# Side-chain replacements in a nanobody against FliS

The target is FliS from Paenibacillaceae, a flagellar secretion chaperone. The site is a mostly helical surface where hydrophobic side chains lie alongside acidic ones, and the binder is a 113-residue nanobody. Every structure and outcome here is predicted; none comes from a measurement.

Target sequence: MIYSPYQKYQQAQAQTASKSKLLIMLYDGAIRFVKAGIEGIEERNYEKANNNLCKAQAIIHELISSLNFDYPISKELLTMYEYMLHCLIESNIRKNKEKAEEALEYIVDLRETWMQVTKMPGAVGEA

Starting nanobody: QVQLQESGGGLVQPGGSLRLSCAASGTTYGLGWMGWYRQAPGKERELVASIFSRDFTNYAESVEGRFTISRDNVKNTLYLQMNSLKPEDTAMYYCRDLITGSWGQGTQVTVSS

Modelled complex:
Amino acid sequence: MIYSPYQKYQQAQAQTASKSKLLIMLYDGAIRFVKAGIEGIEERNYEKANNNLCKAQAIIHELISSLNFDYPISKELLTMYEYMLHCLIESNIRKNKEKAEEALEYIVDLRETWMQVTKMPGAVGEA
Amino acid sequence: QVQLQESGGGLVQPGGSLRLSCAASGTTYGLGWMGWYRQAPGKERELVASIFSRDFTNYAESVEGRFTISRDNVKNTLYLQMNSLKPEDTAMYYCRDLITGSWGQGTQVTVSS
């Protein structure tokens, strides 16, 4: 069996693309839950608001747990995720949709940023 | 590829001000996630300030309240307004695209009497 460095490179690319797809799916899930949580606040359906905002927080915790601190951006990204958690928690406690809307804007901007990165040749999507 | 060029460094007295600029060219999407780093002689490069999107900012404790990071998406330019400068702020200042990892060439800031 001849092991090729080219095959090793191709395998790393495929694994990296798979991680990027999972990351986008997590952002999309968080977006859906934050939107549903905002709807719950607007409807004064606080069970709907609580359930959805808690699910969004769970996704943000998953994003935090997947950070690789070998990359400089990961410290900045952690700070942003922690702020988004603060916003979602405050929104749920006070039933204040404006904080959830702020977090939503950042999640959308992050998603769009990572979509652009994954289109670059040889790009590696990282949380 | 993102290409970054800093400018606006120079010699200034303690208490003075400078505004650094970082012109970005190439493929940048809304200047995504940008940072200013600095490196004093014999020290490691350290993050001074970062900005995401329009207004999510973070600062090193040593500069908070004195430095302000900002960006102009029309001019594709990142700024660092540095006020109340101290001799400890003397360093080579670099802008960085935190998404791609690209560095600028740097601009020297010297704060001395």

Numbering is sequential along each chain and follows no antibody scheme. At the start, nanobody W33 in CDR1 and F52 and F56 in CDR2 gather around target M80. Polar CDR2 residues hydrogen-bond to target E76, Y106 and D109, while CDR3 meets P72 and I73.

Replacements are always in the nanobody. Each variant is built on and compared with the reference, the best design so far.

## S53K

With S53K in CDR2, the modelled interface improves. Serine hydrogen-bonds to target D109, whereas lysine rests against it without that bond. A positive charge near the carboxylate may be the benefit, although no salt bridge appears. This variant becomes the reference.

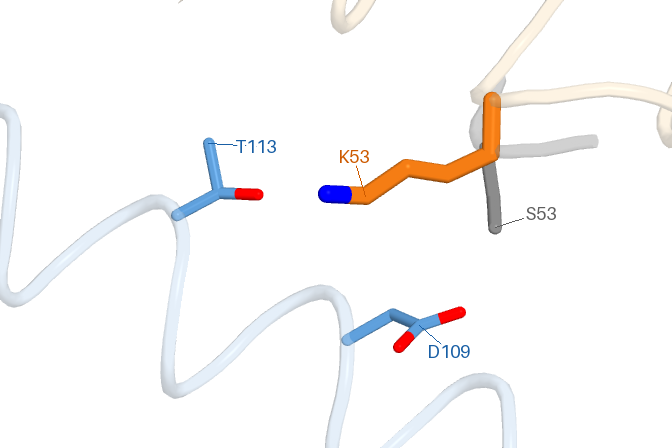
S53K beside target D109 and T113, with the old side chain gray, the new one orange and target residues blue. Here and below, any dashes link polar atoms that lie close in one sampled model; the text follows the consensus of the predictions, so the two can differ.

## F56M

The modelled interface deteriorates sharply with F56M in CDR2. Phenylalanine lies against target T79, M80, Y83 and Y106, but the methionine variant cannot be placed reliably. A flexible chain may be a poor substitute for a flat ring among these tyrosines. F56 stays.

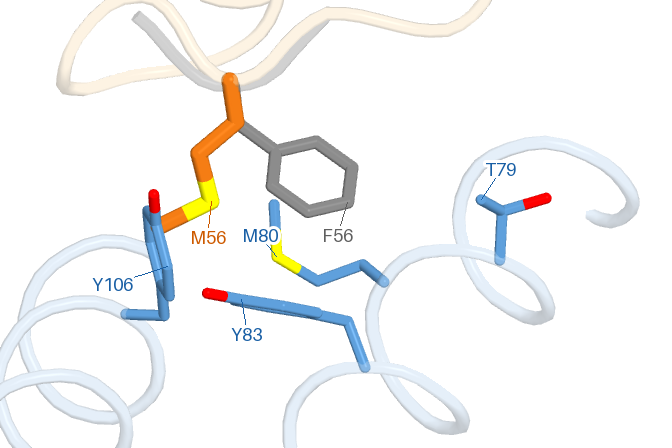
F56M laid onto the reference pose, with target T79, M80, Y83 and Y106.

## W33F and K53S

When W33F accompanies the reversion K53S, the modelled interface deteriorates. The smaller ring keeps target I73 and L110 and adds T113, but loses E76, L77 and M80. Serine regains its hydrogen bond to target D109, and nanobody F52 shifts its contacts. Reduced hydrophobic coverage may matter, but undoing S53K could itself explain the decline. Neither replacement is kept.

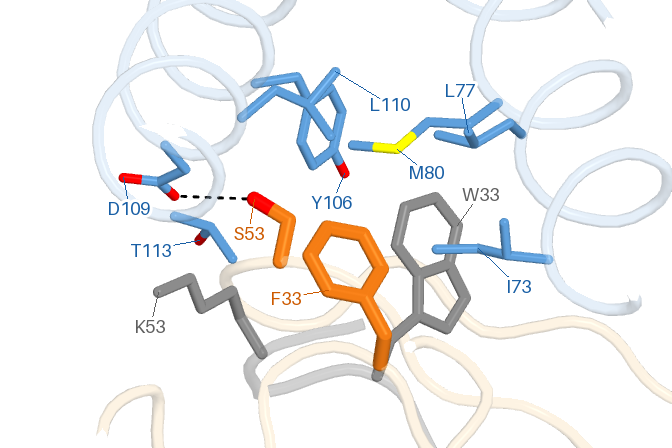
W33F and K53S among target I73, L77, M80, Y106, D109, L110 and T113.

## K53H

K53H makes the modelled interface deteriorate greatly. Lysine's contact with target D109 gives way to an uncertain binding arrangement. Histidine, rigid and mostly neutral, perhaps offers neither serine's compactness nor lysine's flexible reach and charge. K53 remains.

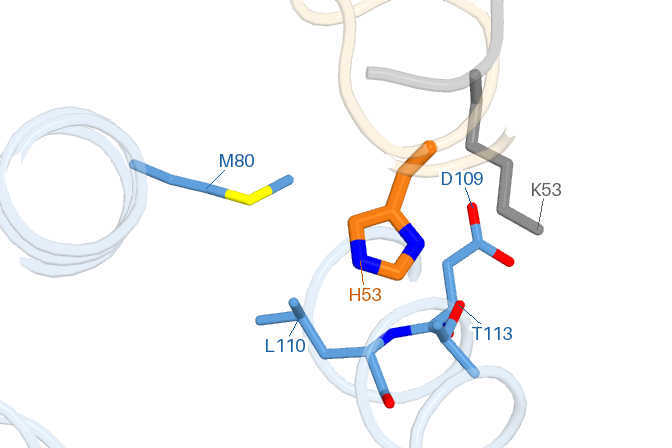
K53H near target M80, D109, L110 and T113.

## L98M

With L98M in CDR3, the modelled interface deteriorates. Leucine touches target I73, and methionine reaches both I73 and E76. The added contact with an acidic residue may not repay the loss of leucine's shape. The reference is unchanged.

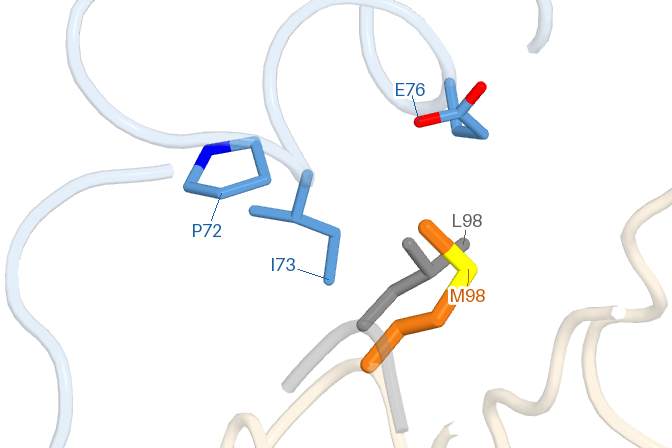
L98M beside target P72, I73 and E76.

## F56W

The modelled interface improves with F56W. Tryptophan meets the same target residues as phenylalanine, T79, M80, Y83 and Y106, and nanobody F52 now also reaches target T113. Taken with the methionine result, this suggests that the patch suits a broad aromatic face. W56 joins K53 in the reference.

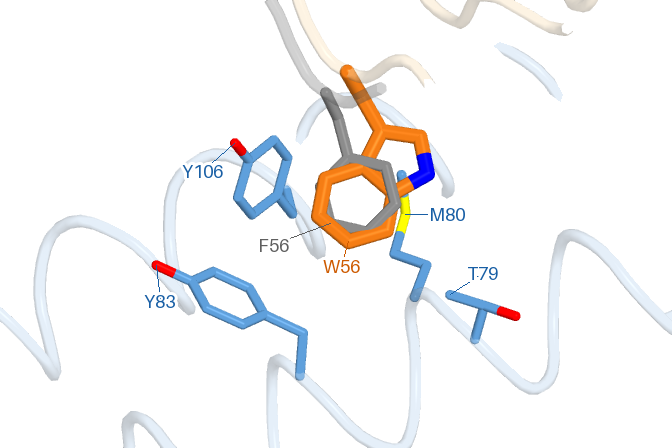
F56W with target T79, M80, Y83 and Y106.

## L98F

L98F brings a large deterioration of the modelled interface. The ring keeps leucine's contact with target I73 and adds E76. Elsewhere, nanobody W33 gains target W114 while nanobody Y29 loses V117, suggesting that the extra bulk shifts how the binder sits. L98 is retained.

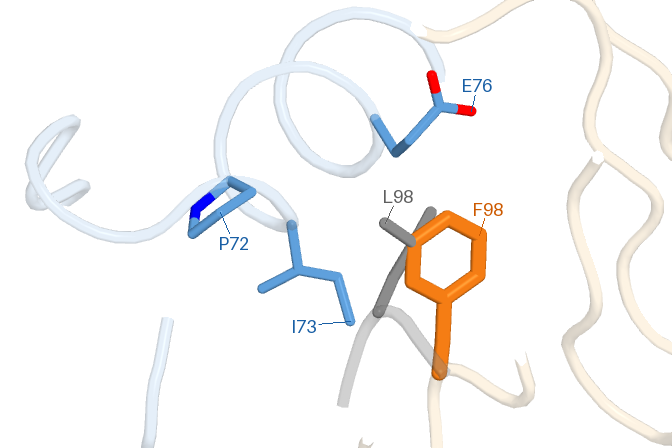
L98F near target P72, I73 and E76.

## L98Y

With L98Y, the modelled interface also deteriorates steeply. Tyrosine still touches target I73, and nanobody W33 and I99 gain target W114 and T113, respectively. However, nanobody Y29, W33 and R96 lose their respective contacts with V117, E76 and P72. A ring here again seems to disturb the wider fit, and the variant is dropped.

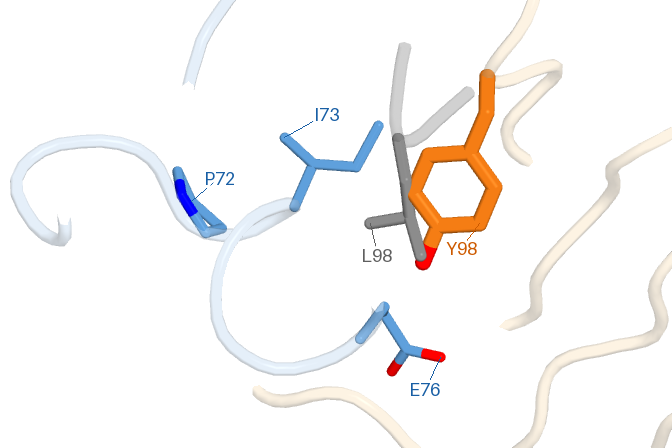
L98Y alongside target P72, I73 and E76.

## S50G

The modelled interface deteriorates severely with S50G in CDR2. Serine sits against target E76 and hydrogen-bonds to it; with glycine, no dependable complex emerges. Loss of the hydroxyl is a plausible cause, as is a looser backbone. S50 stays.

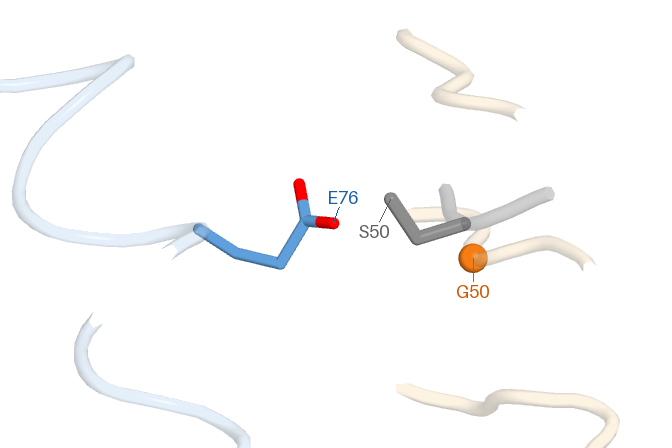
S50G next to target E76.

## G26Y

G26Y in CDR1 leaves the modelled interface essentially unchanged. Neither glycine nor tyrosine makes lasting contact with FliS, which probably explains why so large a change in size matters so little. The reference keeps G26.

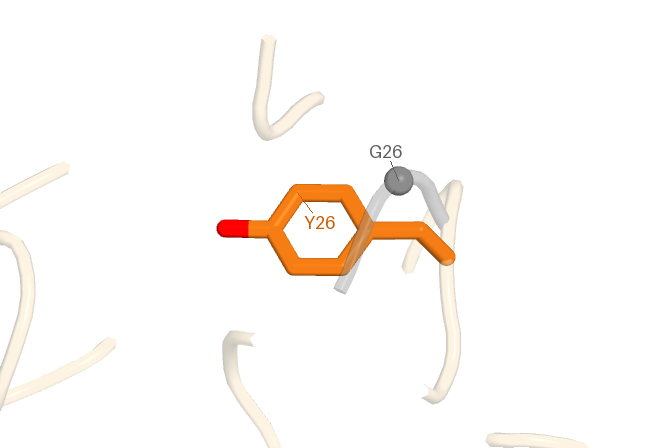
G26Y, with no target residue close enough to be drawn.

## R54F and N58P

Pairing R54F with N58P in CDR2 makes the modelled interface deteriorate sharply. In the reference, R54 has no persistent target contact and N58 now only grazes target E76 and T79. The variant has no reliable placement, which those sparse contacts do not explain. Proline might distort the backbone, but its effect is not isolated. Both replacements are discarded.

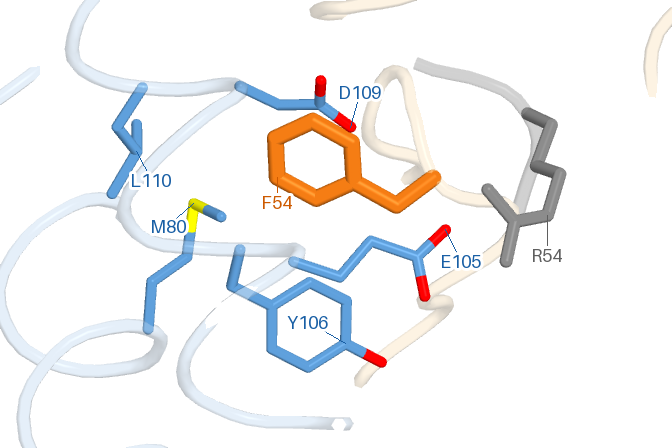
R54F with target M80, E105, Y106, D109 and L110.

## W33Y and R54Y

A large deterioration of the modelled interface follows W33Y with R54Y. Tryptophan spans target I73, E76, L77, M80 and L110, whereas the variant's position on FliS is uncertain. A smaller, more polar ring may suit this largely hydrophobic patch poorly, though R54Y could also contribute. The reference stands.

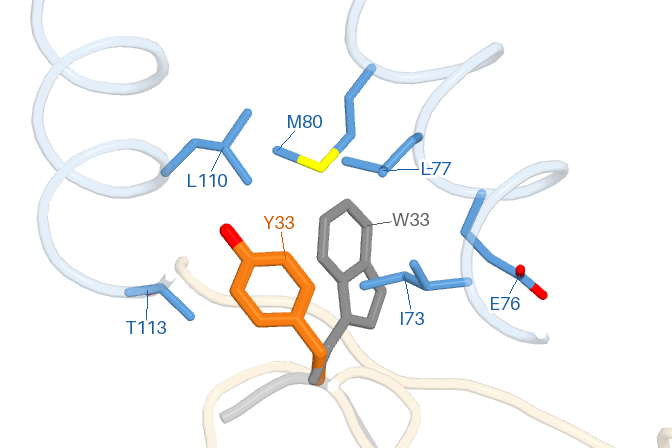
W33Y among target I73, E76, L77, M80, L110 and T113.

## L98I

With L98I, the modelled interface deteriorates greatly. Isoleucine keeps target I73 and adds E76, but nanobody Y29 and I99 both lose target V117, and nanobody F52 loses T113. Leucine and isoleucine are the same size, so the position of the branch appears to matter as well as bulk. Leucine remains.

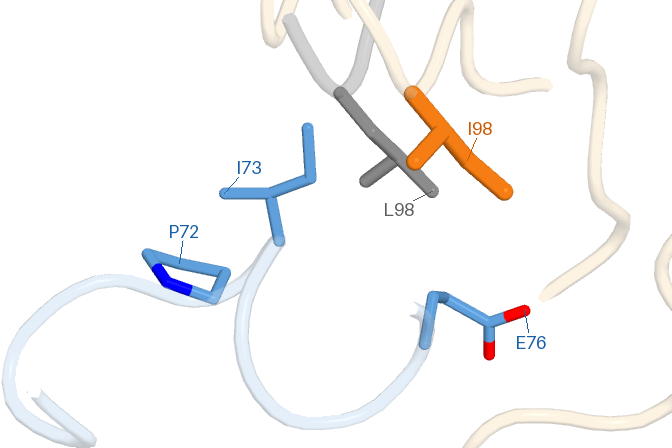
L98I beside target P72, I73 and E76.

## S50T and F52Y

The modelled interface deteriorates severely under S50T and F52Y together. Threonine preserves the hydrogen bond to target E76. Tyrosine still lies against target M80, D109 and L110, and hydrogen-bonds to T113 and the backbone of D109 and L110. Nanobody R54 also gains a salt bridge to D109.

These gains do not explain the outcome. Burying a hydroxyl or crowding position 50 may carry a cost, but the two cannot be separated. Neither replacement is adopted.

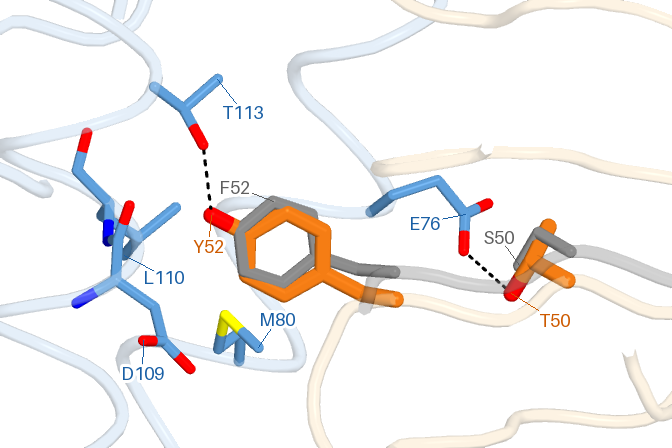
S50T and F52Y with target E76, M80, D109, L110 and T113.

## F52N

F52N causes the modelled interface to deteriorate steeply. Phenylalanine covers target M80, D109, L110 and T113, while asparagine merely brushes M80. Nanobody K53 also loses target D109. New contacts, including a salt bridge from nanobody R54 to D109 and a backbone hydrogen bond from nanobody L98 to I73, apparently cannot make up for the missing ring. F52 stays.

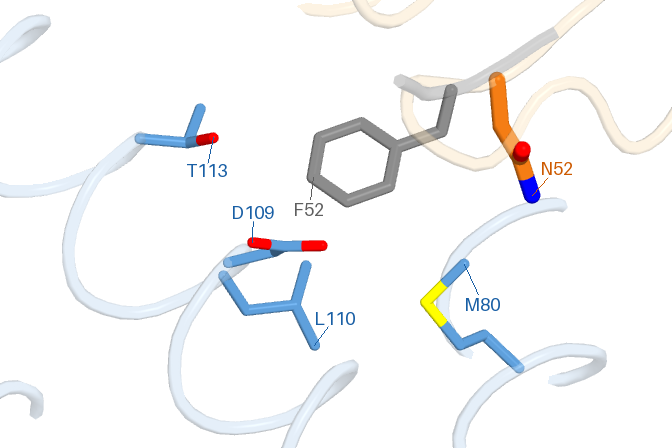
F52N near target M80, D109, L110 and T113.

## T28D and N58R

With T28D in CDR1 and N58R in CDR2, the modelled interface improves. Where asparagine only skims target E76 and T79, arginine settles against both and forms a salt bridge with E76. Aspartate at 28 has less contact with target M120 than threonine does. The salt bridge is a plausible contributor, but neither replacement is tested alone. Both enter the reference.

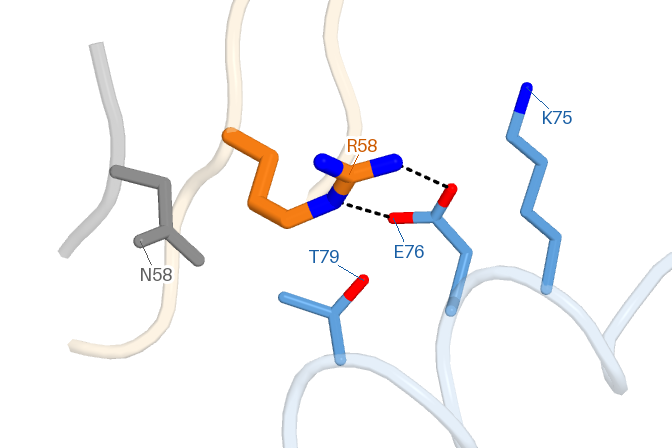
N58R beside target K75, E76 and T79.

## D28R and S102E

The modelled interface holds about level with D28R and S102E. Arginine rests against target M120, which aspartate only grazes, and CDR3 position 102 has no stable target contact before or after. The fuller contact brings no evident net gain, so the reference is retained.

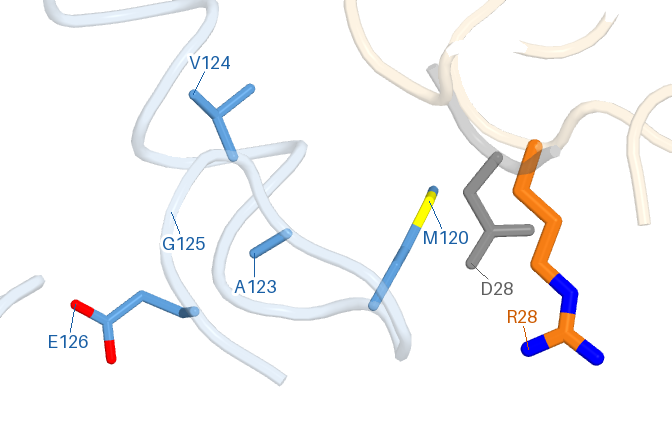
D28R with target M120, A123, V124, G125 and E126.

## The design with T28D, S53K, F56W and N58R

The best design carries these four replacements. Its modelled interface improves greatly on the starting one and is predicted with confidence.

Final nanobody: QVQLQESGGGLVQPGGSLRLSCAASGTDYGLGWMGWYRQAPGKERELVASIFKRDWTRYAESVEGRFTISRDNVKNTLYLQMNSLKPEDTAMYYCRDLITGSWGQGTQVTVSS

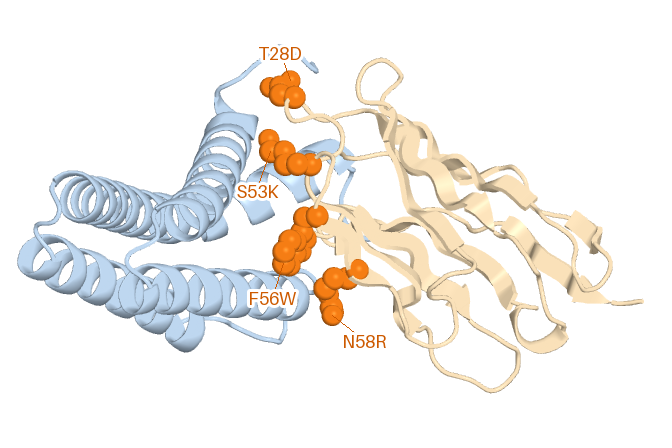
The whole final complex, with FliS pale blue, the nanobody pale orange and side chains that differ from the start as orange spheres.

## What FliS wants from a binder

The predictions favor an aromatic core around target M80. Nanobody position 56 does best with tryptophan against target Y83 and Y106, and position 52 with phenylalanine against L110. Nanobody W33 covers the patch around target I73 and L77 and appears worth keeping, although it is only replaced alongside other changes.

Beside that core, the predictions favor partners for the target's acids: a serine hydroxyl at 50 for E76, lysine at 53 near D109, and arginine at 58 for E76, the last supported only together with D28. Against target I73, leucine at 98 is preferred to every alternative tried. Nanobody positions 26, 28 and 102 appear more tolerant.

The models argue against removing the rings at 52 or 56, placing glycine at 50 or histidine at 53, and enlarging or reshaping L98. They favor preserving the fit of the hydrophobic side chains, since extra hydrogen bonds and salt bridges alone do not ensure a better predicted interface.